Supplementary note: stepwise redesign of a 94-residue minibinder against a Fido domain

The target was a Fido domain-containing protein from a marine sediment metagenome, and the sequence shown may be one domain of it. Many Fido-domain proteins attach AMP to other proteins. Every structure and every outcome below was computed, not measured, so "helpful", "harmless" and "harmful" describe predicted interfaces, and whether any design really binds is unknown.

Target sequence: MDVNAFVRKEVSNQGFDLNTVVGQERVEWMNQAWGYAVLHADEKPTIHDVLELGWLVERELNSCGFRACNVEVGGRHCPHFSAVDSMMKALFRRMGDLAPLEFYYQFEVIHPFLDGNGRVGKVLLCWLLGTLDDPEMPSDLFGSGVP

Starting design: MSLEERVDERSQEIGDEIIERVAEEYGYDADEIRAQVDETIVEIIETLAGPELFVGFKIPSDELDDLLLEVAEEAVDNGEYSEEDYELFEEAQQ

Modelled complex:
């Protein structure tokens, strides 16, 4: 799939109207996050890279890094905000032992940002798969029993 | 005993066991590690293979944090936590 088409599809899937200034801004921001990943793709992503990606896709909401309050996704409680740093460290320690899809799934379960988790997660997935130049939209894994 | 009290007690037991192992394996004083731990974190996290117990710590030392996480992950992977533990922490997260 073309990268711009992928990014536009993802931003639209996140509920942005691409015919608005805000929607076009989010497309631009995610394209910049994609460019960041391409620039660093010779190495595995680090937590520092994740913090940069989070800021790049949501410049205001993610300006202080990982979330400092509790959030819900689809009526389910995400991990307590005080656990996010520890869970992210543990996830990244296991990166070499996890399939990219499992890593992506666990990243989304942790839900470390106030917003933009789906966009960051898909950048990371394609980075780990080596498909940043020809991305494919992942299946909806959260209908399979995710809390 | 309330659900909250059972969760707190069991979390502390798990944290203490991991601290003792790090102290023994790496030559630390367990009381010195314990004094630095602000919180033991025990939560259920969903994986593609099903629910998994997560054990972590809030501690200012990056070196000790890395060792504690490594030993905790081994305990989880070795199946050291019971179905009762999983049920307890699942119930706590509802």
């Amino acid at each position: 799939m073309d990268v711009n088409a992928f990014v536009r599809k993802e931003v639209s899937n996140q509920g942005f109207d691409l015919n608005t200034v805000v929607g076009q801004e989010r497309v631009e921001w995610m394209n910049q996050a994609w460019g960041y990943a391409v620039l660093h793709a010779d190495e595995k992503p680090t937590i520092h890279d994740v913090l940069e990606l989070g800021w790049l896709v949501e410049r205001e909401l993610n300006s202080c890094g990982f979330r400092a309050c509790n959030v819900e996704v689809g009526g389910r409680h995400c991990p307590h905000f005080s656990a996010v740093d520890s869970m992210m460290k543990a996830l990244f320690r296991r990166m070499g032992d996890l399939a990219p899809l499992e890593f992506y799934y666990q990243f989304e379960v942790i839900h470390p940002f106030l917003d933009g988790n789906g966009r960051v997660g898909k950048v990371l997935l394609c980075w780990l798969l080596g498909t940043l130049d020809d991305p494919e939209m992942p299946s909806d894994l959260f209908g399979s029993g995710v809390p | 005993m309330s659900l909250e009290e059972r969760v707190d007690e069991r979390s502390q037991e798990i944290g203490d066991e991991i601290i003792e192992r790090v102290a023994e394996e790496y030559g630390y004083d367990a009381d010195e590690i314990r004094a630095q731990v602000d919180e033991t974190i025990v939560e259920i996290i969903e994986t593609l293979a099903g629910p998994e117990l997560f054990v972590g710590f809030k501690i200012p030392s990056d070196e000790l944090d890395d060792l504690l996480l490594e030993v905790a992950e081994e305990a989880v992977d070795n199946g050291e936590y019971s179905e009762e533990d999983y049920e307890l922490f699942e119930e706590a997260q509802q």

The starting design was modelled against a mostly helical face of the target, using two strands, the loop between them and a helix. On the first strand, the binder's Ile41, Glu43 and Ile45 lay against the target's Ala83, Met87 and Val109/Ile110. In the loop, Thr47 met Gln106, while Leu48 sat among Leu101, Glu102 and Tyr105 and made a backbone hydrogen bond to Glu102. On the second strand, Glu52 formed a salt bridge with Arg94, Phe54 rested on Ser86, Met87 and Ala90, and the Lys58 side chain hydrogen-bonded to the backbone of Ser82. On the helix, Asp65 and Asp66 paired with Lys89, Leu69 covered Lys89 and Arg93, and Glu73 paired with Arg94. Each step below changed the best design so far.

1. Step 1 tested E52A + F54Y, two changes on the second strand. The pair was predicted to be strongly harmful, and the starting design was kept. Glu52 had paired with the target's Arg94, and Phe54 had rested on Ser86, Met87 and Ala90. In the new model the binder shifted, and neither Ala52 nor Tyr54 kept a steady contact. Glu43 also lost Met87, and Asp66 lost its salt bridge with Lys89. Alanine cannot replace a charge and tyrosine adds a polar group to a greasy contact, but the two effects cannot be separated here.

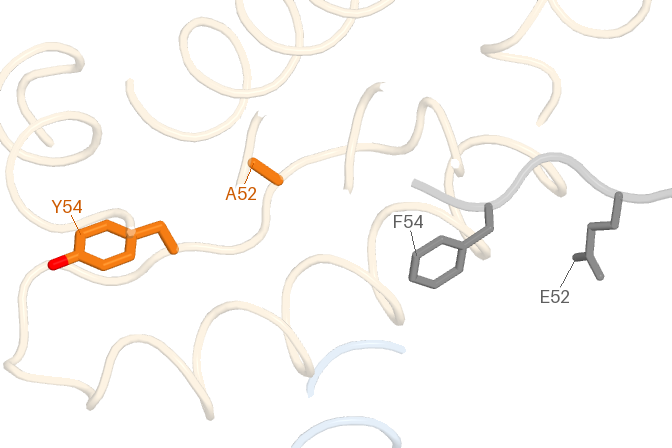
Close-up of E52A + F54Y, with the old binder laid onto the new pose; old side chains are gray, new ones orange and the target's residues blue, though none is close enough to be drawn. The close-ups each come from a single predicted structure, whose polar contacts are dashed; a bond that most other predictions lack is treated as absent in the text.

2. Step 2 tested E46P, at the end of the first strand. This change was predicted to be harmless, making no clear difference, and it was not carried forward. Glu46 had only grazed the target's Tyr105, Gln106 and Val109. Pro46 settled against Val109, a contact between two nonpolar side chains. That modest gain probably mattered little because the position had contributed little to begin with.

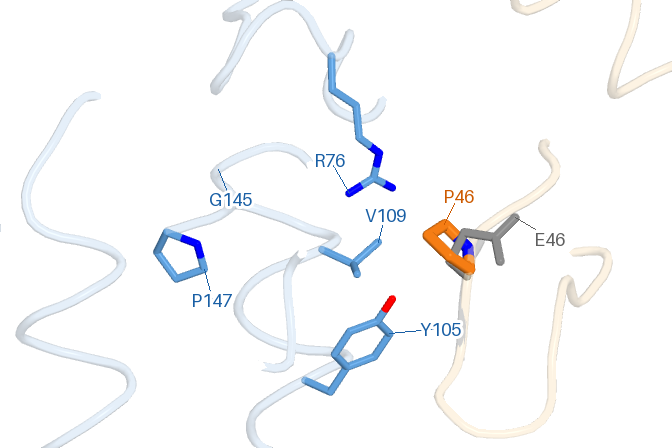
Close-up of E46P, with the target's Arg76, Tyr105, Val109, Gly145 and Pro147.

3. Step 3 tested D66N + L69I, both on the binder's helix. Together they were predicted to be strongly harmful, and the best design so far stayed as it was. Asp66 had formed a salt bridge with the target's Lys89, and Leu69 had covered Lys89 and Arg93. The model of the variant was too uncertain for its new contacts to be read. A likely contributor is the loss of negative charge at residue 66, since asparagine is neutral, but the change at 69 cannot be excluded.

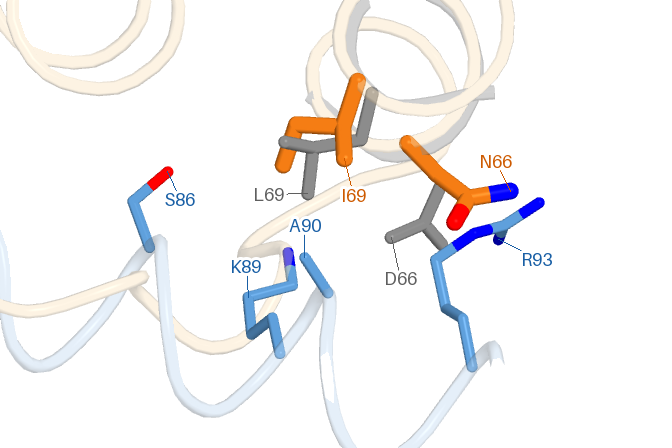
Close-up of D66N + L69I, with the variant laid onto the earlier design's pose and the target's Ser86, Lys89, Ala90 and Arg93.

4. Step 4 tested K58E, on the second strand. On its own, this change was predicted to be strongly harmful, and it was dropped. The side chain of Lys58 had made a hydrogen bond to the backbone of the target's Ser82. With Glu58 the prediction no longer settled on a dependable arrangement, so no replacement contact can be described. The reversal from positive to negative charge is the probable cause, as it removed the lysine that held this edge of the interface.

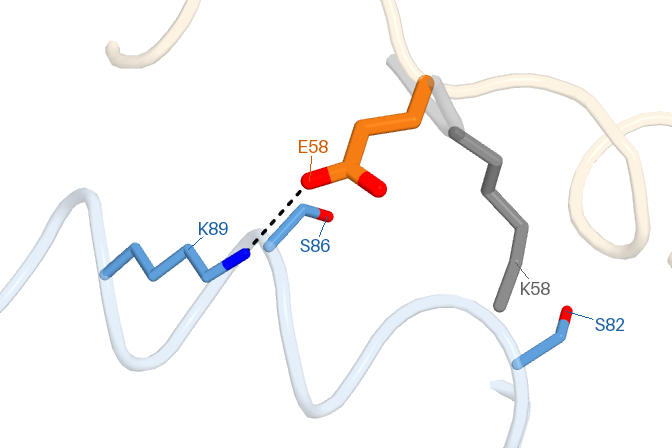
Close-up of K58E, with the target's Ser82, Ser86 and Lys89.

5. Step 5 tested D66H, a single change on the helix. It was predicted to be strongly harmful, so Asp66 was retained. Asp66 had been paired with the target's Lys89. Histidine is neutral or positively charged, so it could not supply the negative partner that a lysine favors. The variant's placement was again too uncertain to read contacts from, but because nothing else was altered, the outcome belongs to this position alone.

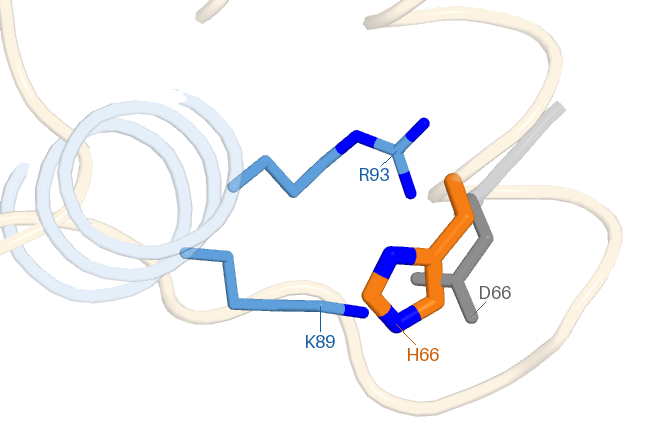
Close-up of D66H, with the variant laid onto the earlier design's pose and the target's Lys89 and Arg93.

6. Step 6 tested I41H + D66L, one change on the first strand and one on the helix. The combination was predicted to be harmful, and the starting design remained the best. His41 kept the contact with the target's Ala83, reached Ser82 and hydrogen-bonded to its backbone. Leu66, however, had no steady contact where Asp66 had paired with Lys89. Elsewhere, Glu39 gained a hydrogen bond to Ser82, Glu43 reached Pro79 and the backbone of Phe57 bonded to Ser86, while Phe54 lost Ala90 and Leu69 lost Lys89. The missing charge at 66 may have outweighed the new polar contacts, though the pair does not prove it.

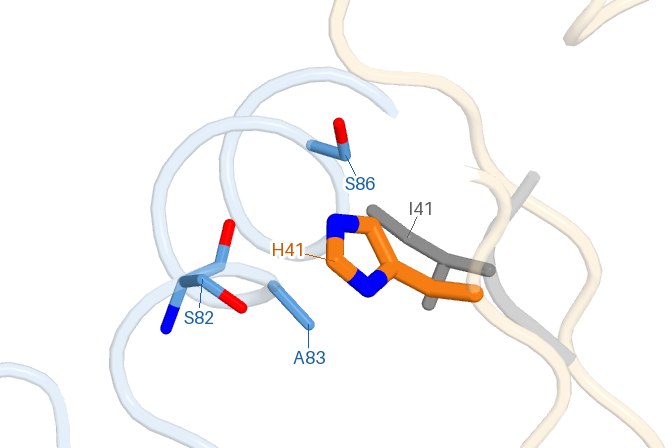
Close-up of I41H, with the target's Ser82, Ala83 and Ser86.

7. Step 7 tested E43L + V55I, one change on each strand. The pair was predicted to be helpful and was carried forward as the best design so far. Both Glu43 and Leu43 lay against the target's Met87, but leucine is nonpolar and so better matched to methionine than a charged glutamate. Residue 55 had no steady target contact before or after. Glu73 also gained a salt bridge with Arg93. Leu43 offers the more direct explanation, but the two changes were not tested apart.

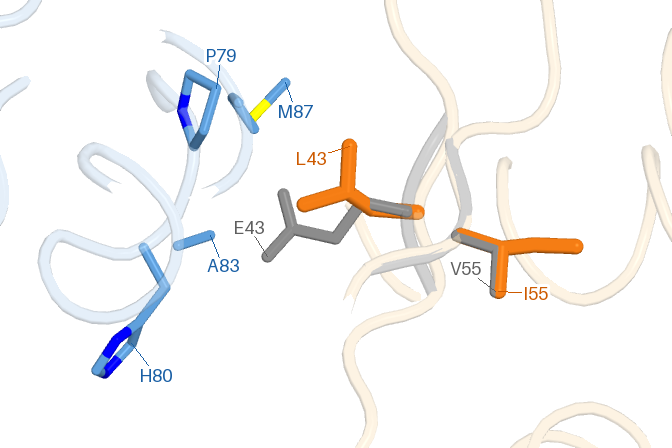
Close-up of E43L + V55I, with the target's Pro79, His80, Ala83 and Met87.

8. Step 8 tested E52R, on the second strand. The change was predicted to be harmless, and Glu52 was kept. In the best design so far, Glu52 was only lightly in touch with the target's Arg94. Arg52 lay against that same residue, placing two positive charges near each other. Such a pairing would ordinarily be unfavorable, yet it brought no clear penalty. Perhaps the contact between the long side chains offset the repulsion, but the contacts alone do not settle this.

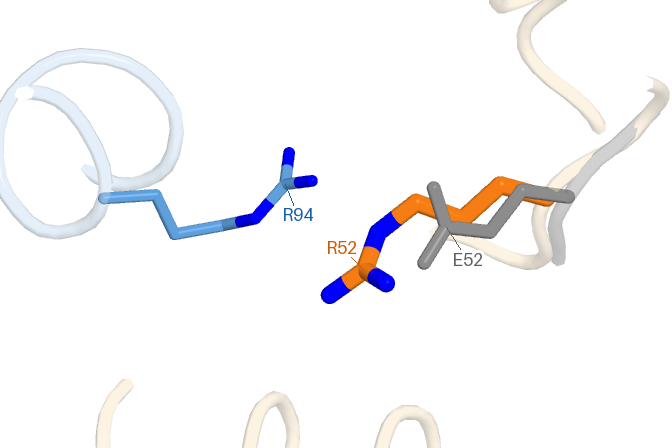
Close-up of E52R, with the target's Arg94.

9. Step 9 tested E46P again, now on the design carrying Leu43 and Ile55. This time the change was predicted to be harmful, and it was not adopted. As before, Pro46 gained the target's Val109 in place of glancing contacts with Tyr105, Gln106 and Val109. The neighboring Ile45, however, lost its contact with Ile110. That loss may account for the poorer result, and it shows that the same substitution can fare differently once its surroundings have changed.

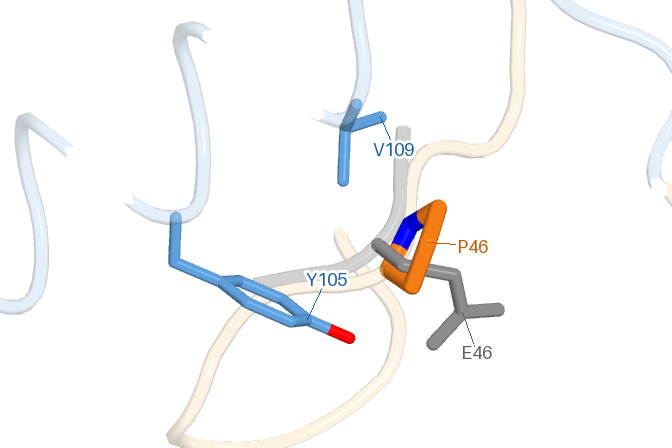
Close-up of E46P, with the target's Tyr105 and Val109.

10. Step 10 tested D66F + L69R, on the helix. The pair was predicted to be strongly harmful, and neither change was kept. Asp66 had held its salt bridge with the target's Lys89, which Leu69 also touched. Phe66 brought no charge, and Arg69 brought a positive one toward a positively charged patch. Both would be expected to weaken this corner, but the variant's pose was not reliable enough to show what each residue did.

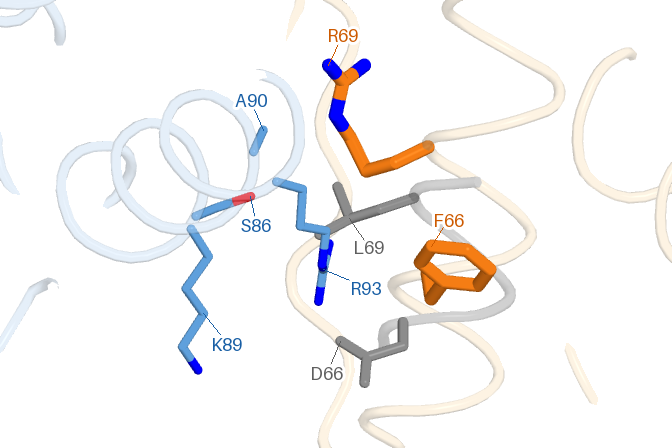
Close-up of D66F + L69R, with the target's Ser86, Lys89, Ala90 and Arg93.

11. Step 11 tested E74K, on the helix. It was predicted to be harmless, and the best design so far was unchanged. Neither Glu74 nor Lys74 made a steady contact with the target. The charge was reversed, but apparently too far from the interface to matter.

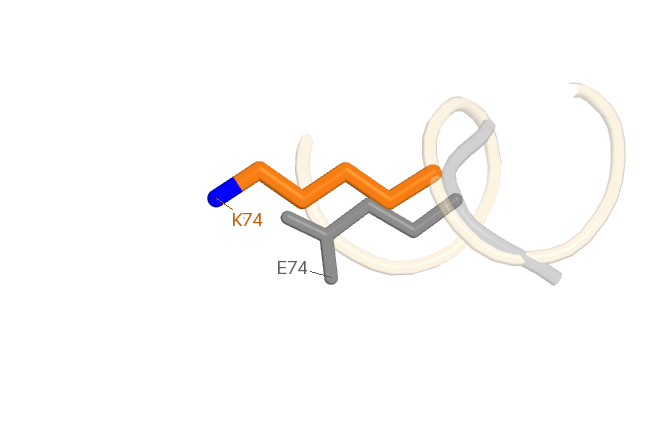
Close-up of E74K, with no target residue close enough to be drawn.

12. Step 12 tested E46F + T47N, where the first strand meets the loop. The two changes together were predicted to be strongly harmful and were left out. Phe46 made only slight contact with the target's Arg76, Tyr105 and Val109, and Asn47 still met Gln106 as Thr47 had. The losses lay nearby: Ile45 left Ile110, Leu48 lost its backbone hydrogen bond to Glu102, and Phe54 left Ala90. The bulky phenylalanine may have disturbed its neighbors, but the pair does not isolate it.

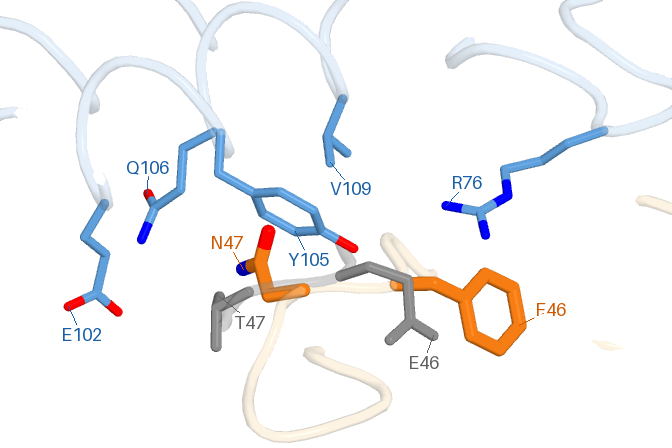
Close-up of E46F + T47N, with the target's Arg76, Glu102, Tyr105, Gln106 and Val109.

13. Step 13 tested I45F, in the middle of the strand's contact surface. The change was predicted to be helpful, and it joined Leu43 and Ile55 in the best design so far. Ile45 had touched the target's Met87, Val109 and Ile110. Phe45 kept Met87 and Val109, gave up Ile110 and reached Gln106. A larger, aromatic side chain probably covered this largely nonpolar patch more fully, and as a single change it can take the credit.

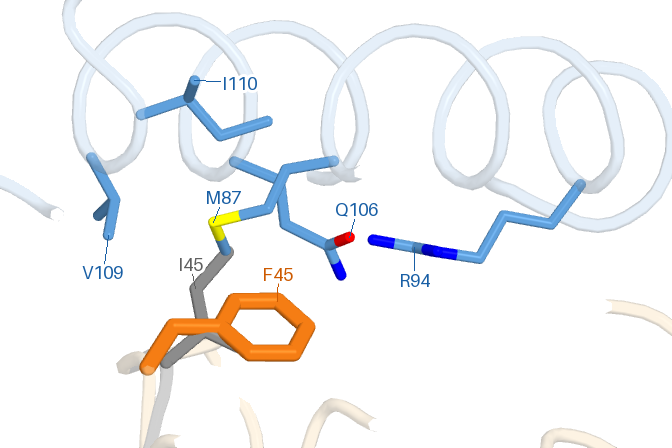
Close-up of I45F, with the target's Met87, Arg94, Gln106, Val109 and Ile110.

14. Step 14 tested E39G + F45V, both on the first strand. The pair was predicted to be strongly harmful, and Phe45 stayed. Val45 made only faint contact with the target's Met87 and Val109 and lost Gln106, while Gly39 gave up a slight touch on Ser82. The hydrogen bond from Lys58 to the Ser82 backbone also disappeared. New salt bridges, Asp62 with Lys89 and Glu73 with Arg94, did not make up for this. The smaller valine plausibly left the patch poorly covered, though Gly39 may have contributed.

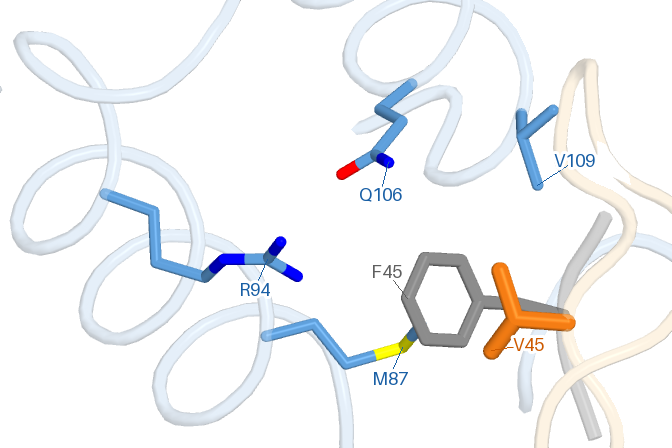
Close-up of F45V, with the target's Met87, Arg94, Gln106 and Val109.

15. Step 15 tested L48M + E70D, one change in the loop and one on the helix. Together they were predicted to be harmless, and neither was carried forward. Met48 kept everything Leu48 had: contact with the target's Leu101, Glu102, Tyr105 and Leu141, and the backbone hydrogen bond to Glu102. Asp70 formed a salt bridge with Arg93, as did Asp66, and Glu73 paired with Arg94. Leucine and methionine are both nonpolar, which fits the unchanged loop contacts; why the added salt bridges brought no gain is not clear.

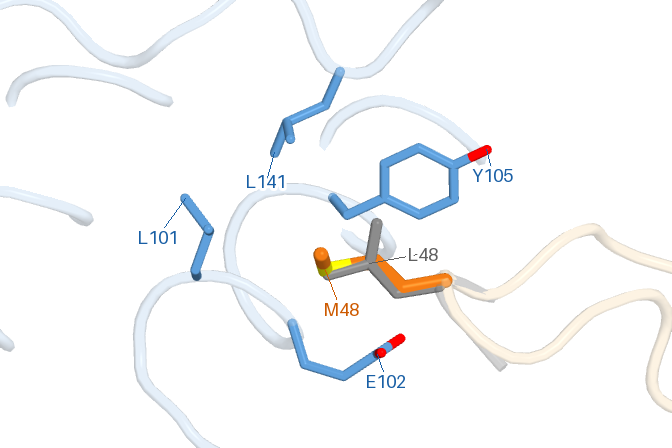
Close-up of L48M, with the target's Leu101, Glu102, Tyr105 and Leu141.

16. Step 16 tested L43G + A49G, on the first strand and in the loop. The pair was predicted to be harmful, and the best design so far was retained. Leu43 had covered the target's Met87; Gly43, with no side chain to offer, had no steady contact. Residue 49 grazed Glu102 before and after. Phe45 also lost Val109. The missing side chain at 43 is the likelier cause, but Gly49 was present too.

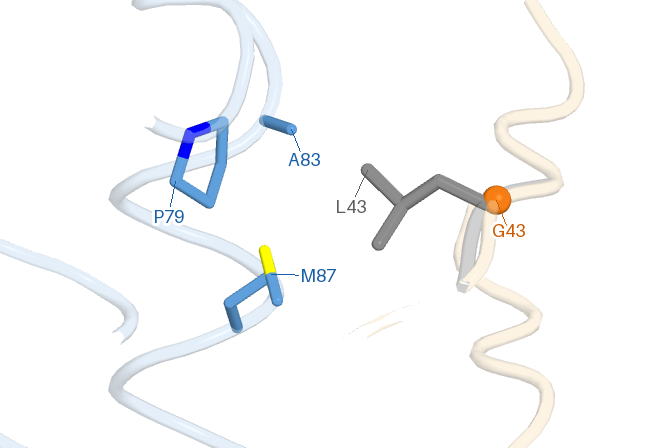
Close-up of L43G, with the target's Pro79, Ala83 and Met87.

17. Step 17 tested L48M + G56M, in the loop and on the second strand. The combination was predicted to be harmful and was not kept. Met48 again reproduced the contacts of Leu48. Met56 gained the target's Ala83 and Ser86, where Gly56 had only brushed Ser86. In exchange, Ile41 lost Ala83, Lys58 lost its hydrogen bond to the Ser82 backbone, and Leu69 moved from Lys89 to Ser86; Glu73 gained Arg94. The larger residue at 56 may have displaced its neighbors, although the pair leaves this unproven.

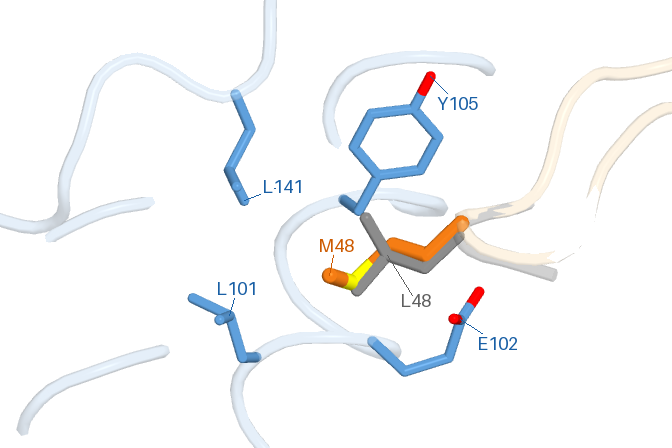
Close-up of L48M, with the target's Leu101, Glu102, Tyr105 and Leu141.

The best design overall was the one from step 13, which carried E43L + I45F + V55I and was predicted to be far better than the starting design, with a confidently modelled interface.

Final design: MSLEERVDERSQEIGDEIIERVAEEYGYDADEIRAQVDETIVLIFETLAGPELFIGFKIPSDELDDLLLEVAEEAVDNGEYSEEDYELFEEAQQ

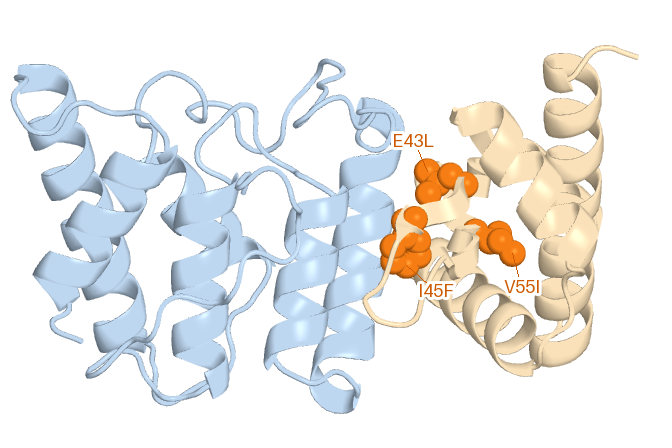
The whole final complex, with the target pale blue, the binder pale orange and the side chains that differ from the start shown as orange spheres.

Taken together, the predictions favored a binder with a nonpolar center and charged or polar contacts around it. At the center, the target's Met87, Gln106 and Val109 favored a large aromatic residue at binder position 45, and Met87 also favored leucine at 43, with the reservation that Leu43 arrived alongside Ile55. Phe54, against Ser86, Met87 and Ala90, and Ile41, against Ala83, were best left in place, although their replacements were tested only in pairs. Position 48 needed a nonpolar side chain beside Leu101, Tyr105 and Leu141; methionine preserved the contacts of leucine but brought no predicted gain.

At the edges, Lys89 called for a negative charge at position 66. Every replacement there did poorly, and D66H did so alone. Lys58 was similarly valuable for its hydrogen bond to the Ser82 backbone, and reversing its charge was strongly harmful. Position 52 was more tolerant, accepting arginine despite the nearby Arg94, and position 74 lay outside the interface.

The predictions advised against shrinking the side chains at 43 and 45, removing the acid at 66, or counting on extra salt bridges to Arg93 and Arg94 to improve a design. They also urged caution with bulk at 46 and 56, where the variants tested coincided with lost contacts nearby, though always in company with another change.